Interviewer: What is the target?

Designer: A DUF2846 domain-containing protein from Thioclava sp. SK-1. The binder is a nanobody.

Interviewer: Here are the sequences, each numbered sequentially.

Target: MIWLWWALAAVAQDRPEGLLWVHSDLPRVFPLQVQTDAGRDYYLELRSTEDERRVLGAYVRGGAFFRVLTPPGAYRIAIVSGRDWDAQAHVFKEPGQAIILDEVFRFRAGFARKNGWLLDLRDTGQGADLHQIGLCQRLSFEQVTPEPEDPFAARFQTDVIERFCG

Starting nanobody: DVQLQASGGGSVQAGGSLRLSCVASQNIENIPELGWYRQVPGSQRERVALILYGKIMYAGSVEGRFTISRDNAKNSIYLQMNNLKPEDSAVYYCRAVTGDDYWGQGTQVTVSS

In silico complex, binder last:
């Protein structure tokens, strides 16, 4: 009885997921993906390189799939890990580490793609492995083979789809 | 809601020192992010020094010359600037980030050759 009560109390934390806030009028269409180990959660912010304005904040549940779309621009990214999230103050009450990346992350359109970034925070205490990624448009053909009596009935359907690409 | 009052700017010859102060309207002990930034008119605002959850980071152009510190008893953050150069001339802004984003009004630093 007491042991079960402790287990339930330890699970009752406020853990948001994904995008928390955005301070930009520009459309969010560029991918930001983050890979993490389980055990701690993460809070990240995009800050404009023009004036250090805070543009976007997001919550990453450690070990879970994470992807958000960002506005276009050049940003620095600040990341903190921790436990016991305070949703009103946007801070961890039990902070772990700050991960301050010096890189400038450019989110911009390319030819037939929307360029973004993957941050791999696994097995790292202080940095990240960084990879460019994108959303790519492709034509998808679905051939609908007609029955023998009507060879022209429905030969192809063409869709424009977006998928993540390396 | 945090109000920040920056002070300590002035004119100094190259090689000199200044200490900037920033007094907060409330207790800073639990503020996770404190920093100093600078801006020259017509240019982007530059991060000079940052404290984030106790981790301190400096811009490369000031590393070894500038020191950020805090005094929780005085609700103040400081920037000790040594061996000043003409390129350090700017308006310096303190910043606190806790759920929201708060800036001081700025203090002018002018370094003459």
């Amino acid at each position: 009885m007491i042991w079960l009560w402790w287990a339930l109390a330890a699970v009752a934390q406020d853990r948001p997921e994904g995008l928390l806030w955005v301070h930009s009028d520009l459309p969010r269409v560029f991918p930001l993906q983050v890979q993490t180990d389980a055990g701690r959660d993460y809070y990240l912010e995009l800050r404009s390189t023009e004036d250090e304005r805070r543009v976007l904040g997001a919550y990453v549940r450690g070990g879970a799939f994470f992807r958000v779309l960002t506005p276009p621009g050049a940003y620095r990214i600040a990341i903190v890990s921790g436990r016991d999230w305070d949703a009103q103050a946007h801070v961890f009450k039990e902070p772990g580490q700050a991960i301050i990346l010096d890189e400038v992350f450019r989110f911009r359109a390319g030819f037939a793609r929307k360029n973004g970034w993957l941050l791999d925070l696994r097995d790292t205490g202080q940095g990240a492995d960084l990879h460019q990624i994108g959303l790519c448009q492709r034509l998808s053909f679905e051939q609908v083979t007609p029955e023998p009596e009507d060879p022209f009935a429905a030969r192809f359907q063409t869709d424009v789809i977006e998928r993540f690409c390396g | 809601d945090v109000q920040l009052q920056a002070s300590g700017g002035g004119s100094v010859q190259a090689g000199g020192s200044l200490r900037l102060s920033c007094v907060a309207s409330q207790n800073i002990e639990n503020i996770p992010e404190l920093g100093w930034y600078r801006q020259v008119p017509g240019s982007q605002r530059e991060r000079v020094a940052l404290i984030l959850y106790g981790k301190i980071m400096y811009a490369g152009s000031v590393e070894g010359r500038f020191t950020i510190s805090r005094d929780n008893a005085k609700n103040s953050i400081y920037l000790q600037m040594n061996n000043l150069k003409p390129e350090d001339s700017a308006v310096y802004y303190c910043r606190a980030v806790t759920g929201d984003d708060y800036w001081g009004q700025g203090t002018q630093v002018t370094v003459s050759s």

Where do they meet?

Designer: The site includes a largely nonpolar strand surface around the target's A78, V80, A98 and I100, a charged patch with R47, E52 and R54, and the Q88 to V91 loop. Nothing here has been made or tested; structures and outcomes alike are computed.

Interviewer: Each candidate puts one replacement into the nanobody and is compared with the reference, the best design so far. What does K55→R do?

Designer: Predicted stability is essentially unchanged, so lysine stays. Both side chains reach from CDR2 to the target's A98. Arginine adds a hydrogen bond to its backbone, without evident benefit.

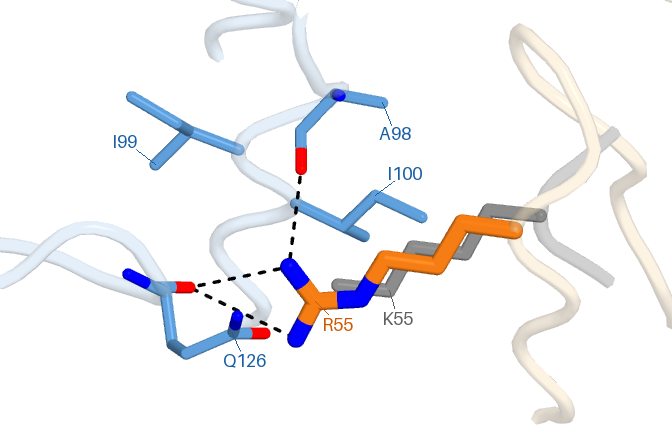
K55→R near target A98, I99 and I100, with the old side chain gray, the new orange and target residues blue. Throughout, dashed lines are the polar contacts of just the one model drawn; the text follows the consensus of the predictions, so the two can differ.

Interviewer: And Y53→K?

Designer: A large predicted loss. This CDR2 tyrosine rests on the target's V80 and P95 and hydrogen-bonds to the F92 backbone. Lysine yields no reliable pose, perhaps because a flexible, charged chain cannot replace the ring's broad surface.

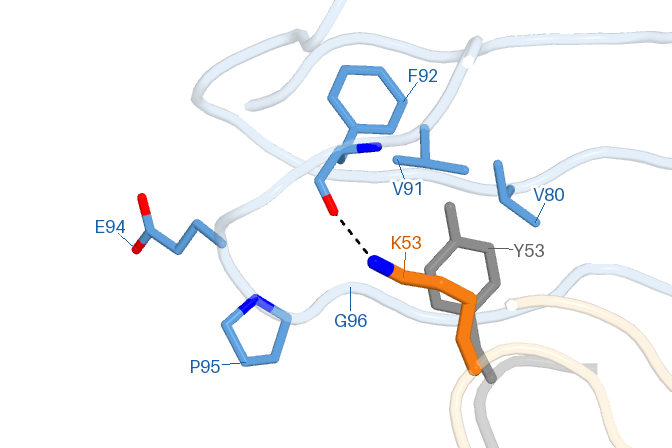
Y53→K near target V80, F92 and P95.

Interviewer: What about L50→R?

Designer: It is predicted to destabilize the complex. Leucine in this CDR2 position only grazes the target's I100. Arginine brings positive charge near the target's R47, probably causing repulsion, and the binder's L52 loses contact with I100.

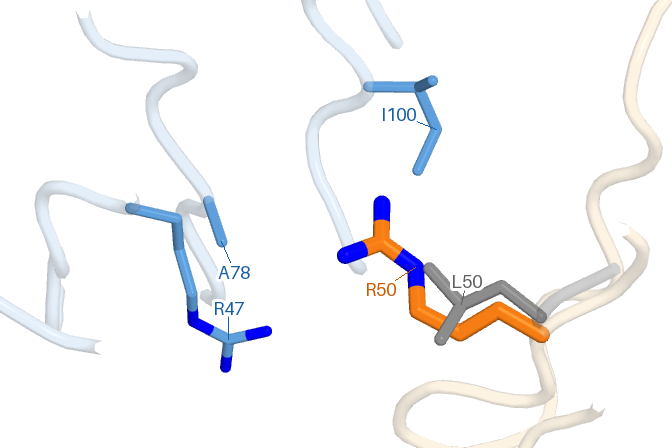
L50→R near target R47, A78 and I100.

Interviewer: How does L52→I fare?

Designer: The prediction is a loss. In CDR2, either side chain touches the target's V80, A98 and I100. New contacts even appear elsewhere, including a salt bridge from binder R95 to target E52, so the contacts don't explain this result.

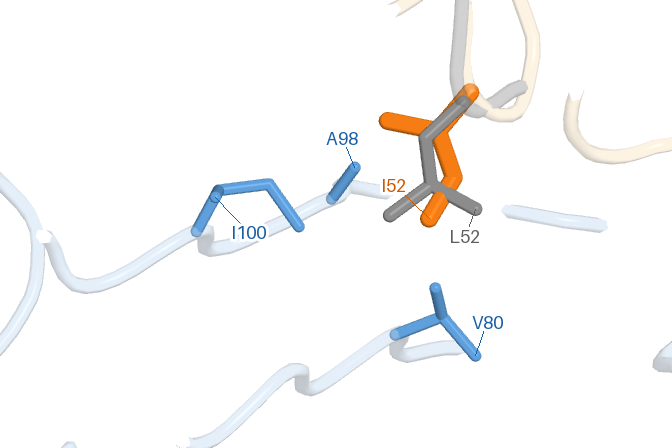
L52→I near target V80, A98 and I100.

Interviewer: What happens with K55→S?

Designer: It is predicted to destabilize the complex greatly. Lysine lies against the target's A98, while the serine candidate has no trustworthy placement. Since arginine is tolerated, length or positive charge may matter.

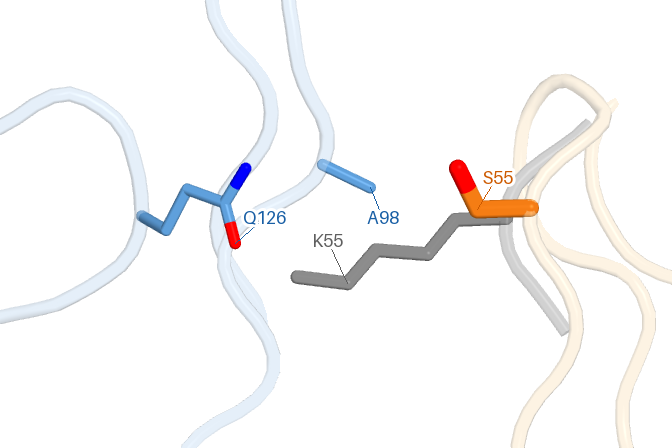
K55→S, overlaid on the reference pose, near target A98 and Q126.

Interviewer: And P32→L, in CDR1?

Designer: That brings a large predicted loss. Proline sits against the target's V91, and with leucine the pose becomes uncertain. Both are nonpolar, so proline's compact shape or its restraint on the loop may be what counts.

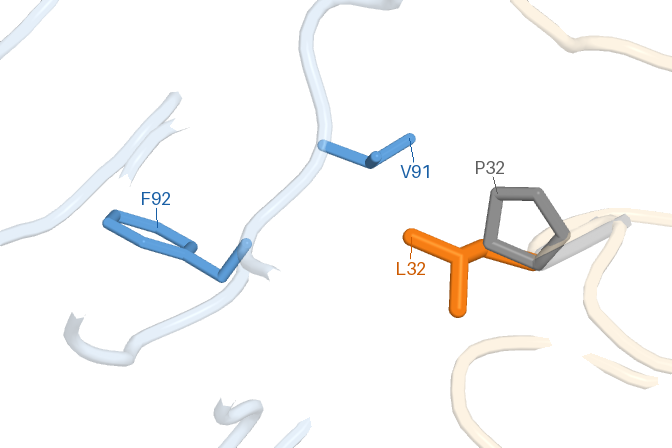
P32→L, overlaid on the reference pose, near target V91 and F92.

Interviewer: What does V97→Y do in CDR3?

Designer: It is predicted to destabilize the complex severely. Valine nestles against the target's R54, whereas tyrosine gives no dependable pose. Aromatic rings can stack on arginine, but this spot may lack room.

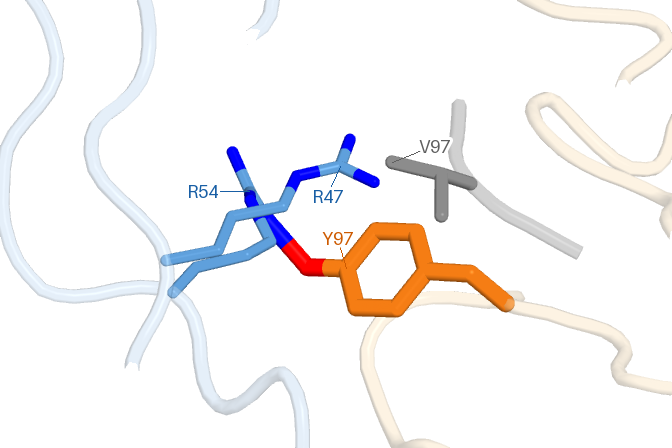
V97→Y near target R47 and R54.

Interviewer: How about R95→N?

Designer: The predicted loss is large. This CDR3 arginine hydrogen-bonds to the backbone of target E52, though it sits near the like-charged target R47. Asparagine leaves the binding mode unresolved, possibly because it cannot reach that backbone.

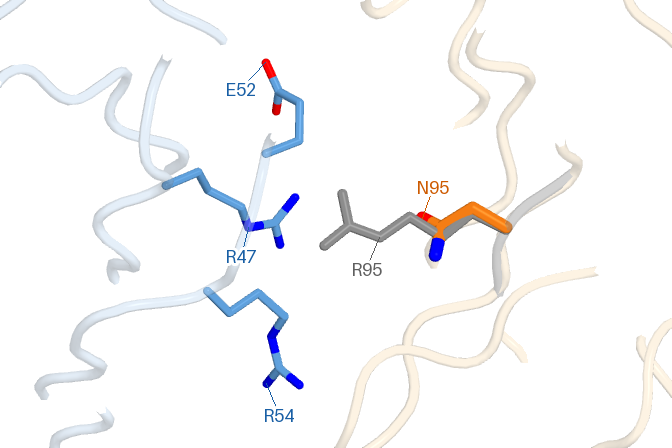
R95→N, overlaid on the reference pose, near target R47, E52 and R54.

Interviewer: And V97→I?

Designer: A predicted gain, so this candidate becomes the reference. Isoleucine meets the target's R54 just as valine does. It keeps the branched shape and adds one carbon, which plausibly fits more snugly along arginine's nonpolar stem.

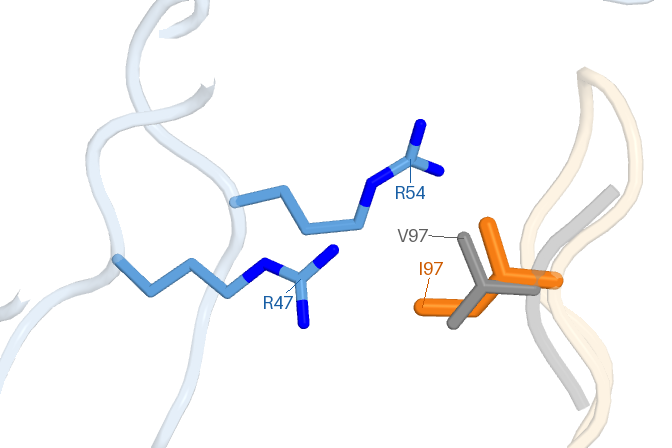
V97→I near target R47 and R54.

Interviewer: What comes of I97→R?

Designer: It is predicted to destabilize the complex sharply. Isoleucine's contact with target R54 gives way to an uncertain pose. Positive charge beside the target's R54 and R47 is a likely problem.

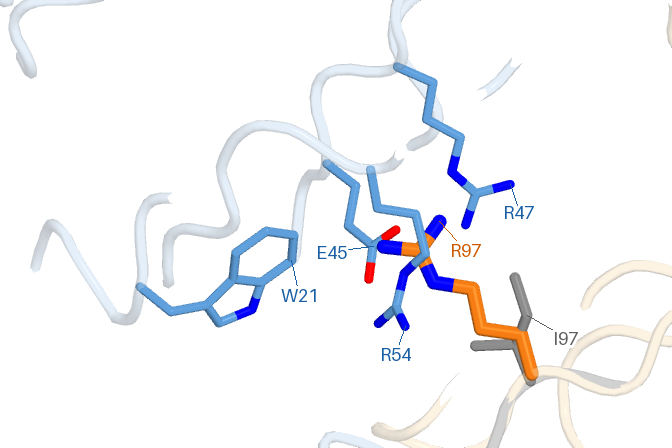
I97→R, overlaid on the reference pose, near target R47 and R54.

Interviewer: And the opposite charge, I97→D?

Designer: Also a large predicted loss, with no credible pose. Aspartate might in principle pair with the target's R54, but it removes isoleucine's nonpolar surface. The position appears to favor a modest hydrocarbon over either charge.

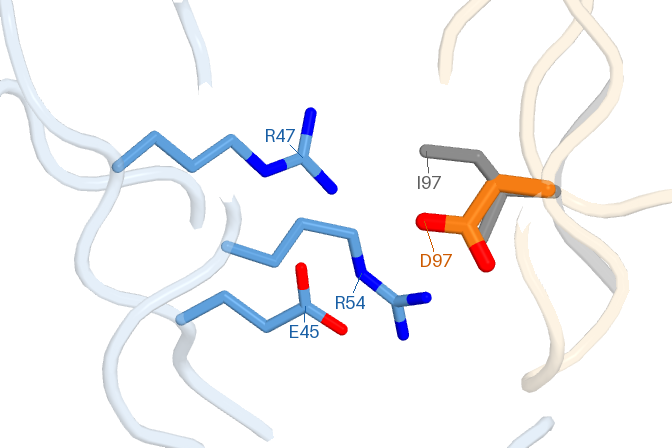
I97→D, overlaid on the reference pose, near target E45, R47 and R54.

Interviewer: What about R95→H?

Designer: The model predicts a large loss. Histidine cannot be placed reliably, so there is no clear substitute for arginine's bond to the target's E52 backbone. Like asparagine, it is shorter and mostly uncharged, suggesting that reach or charge matters.

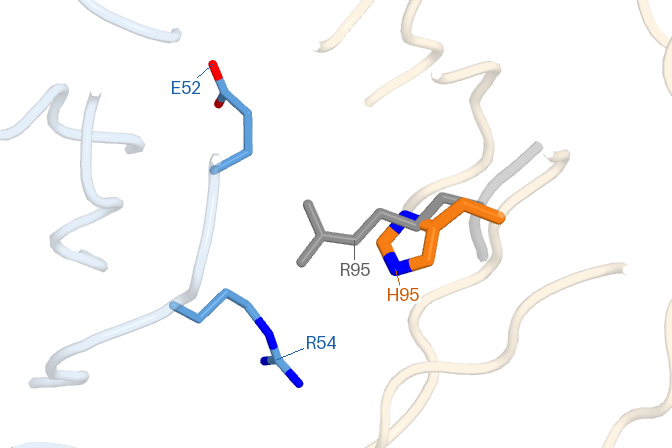
R95→H near target E52 and R54.

Interviewer: How does L52→Y fare?

Designer: It is predicted to stabilize the complex, and joins I97 in the reference. Leucine touches the target's V80, A98 and I100. Tyrosine gives up V80 but adds A78, I79 and I99, plus a hydrogen bond to the I79 backbone. A flat ring with a polar tip seems suited to these strands. Meanwhile, binder Y53 gains contact with target A98 and loses its F92 bond, and binder R95 is no longer close to target R47.

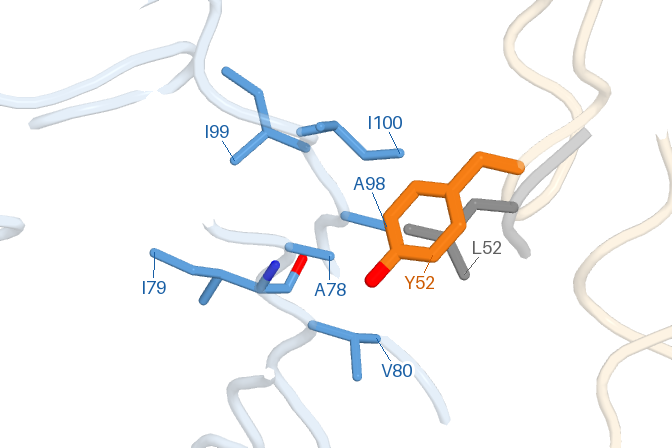
L52→Y near target A78, I79, V80, A98, I99 and I100.

Interviewer: With that reference, what does K55→H do?

Designer: It gives a large predicted loss. Lysine now hydrogen-bonds to the target's A98 backbone, while histidine merely touches that residue. Binder Y52 trades target I99 for V80, and binder Y53 loses A98. As with serine, a long, positive side chain seems to be missed.

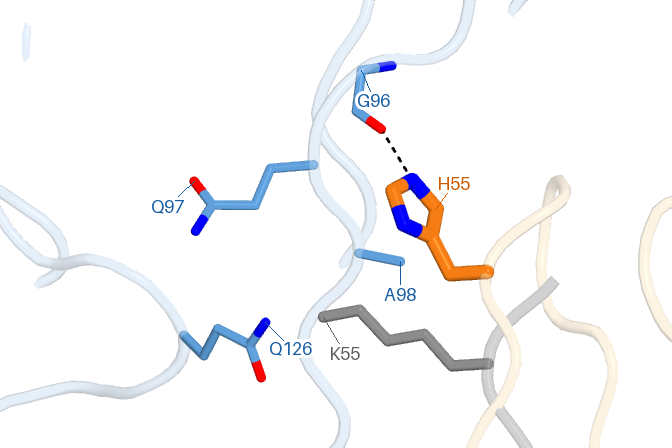
K55→H near target G96, Q97 and A98.

Interviewer: And G99→N, in CDR3?

Designer: It is predicted to destabilize the complex. Glycine's backbone hydrogen-bonds to target R54 and to the A89 backbone. Asparagine keeps the first, merely touches A89, and adds bonds to H90 and the Q88 backbone. These apparently don't make up for the lost backbone pairing, which may depend on glycine's flexibility.

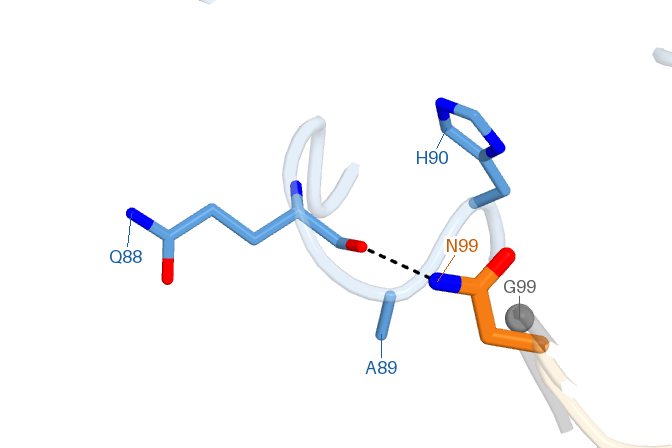
G99→N near target Q88, A89 and H90.

Interviewer: What happens with Y52→R?

Designer: A predicted loss. Of tyrosine's target partners, arginine retains only A78 and A98, and the I79 hydrogen bond disappears. Both it and binder R95 lie near target R47, so repulsion probably compounds the reduced packing.

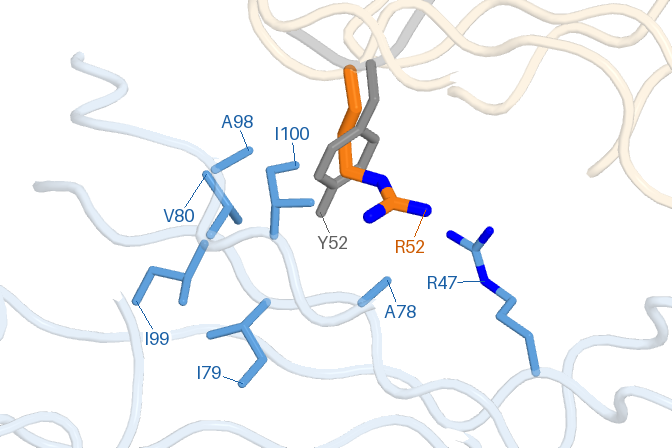
Y52→R near target R47, A78, I79 and A98.

Interviewer: And Y52→W?

Designer: It is predicted to destabilize the complex greatly. Tryptophan touches all of tyrosine's target partners, plus V80, but lacks the bond to the I79 backbone. That missing bond or the larger ring's fit may be responsible; more contact alone is not enough.

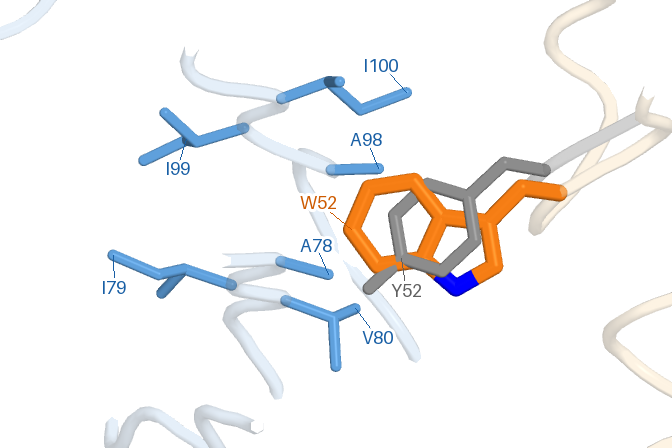
Y52→W near target A78, I79, V80, A98, I99 and I100.

Interviewer: Which design comes out best overall?

Designer: The one with L52→Y + V97→I. It shows a large predicted gain over the start, and its interface is modelled with confidence.

Final nanobody: DVQLQASGGGSVQAGGSLRLSCVASQNIENIPELGWYRQVPGSQRERVALIYYGKIMYAGSVEGRFTISRDNAKNSIYLQMNNLKPEDSAVYYCRAITGDDYWGQGTQVTVSS

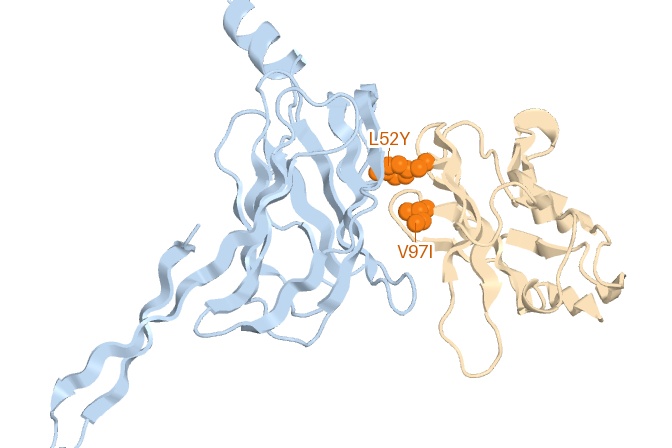
The final complex, with the target pale blue, the binder pale orange, and the L52→Y + V97→I side chains as orange spheres.

Interviewer: What does this target want from a binder?

Designer: On the strand surface, the predictions favor tyrosines at binder positions 52 and 53, the first also bonding to the target's I79 backbone. Beside them, position 55 needs a long, positive side chain reaching target A98.

At the charged patch, they favor isoleucine at binder 97 against target R54, and arginine at 95 bonding to the target's E52 backbone. Binder P32 and G99 are best kept against the target's Q88 to V91 loop. Binder E33, paired with target R47, and M57, on target I100, also form part of the interface, though neither is varied here.

The predictions argue against arginine at binder 50 or 52, near target R47; isoleucine or tryptophan at 52; lysine at 53; shorter side chains at 55 or 95; and charge or an aromatic ring at 97.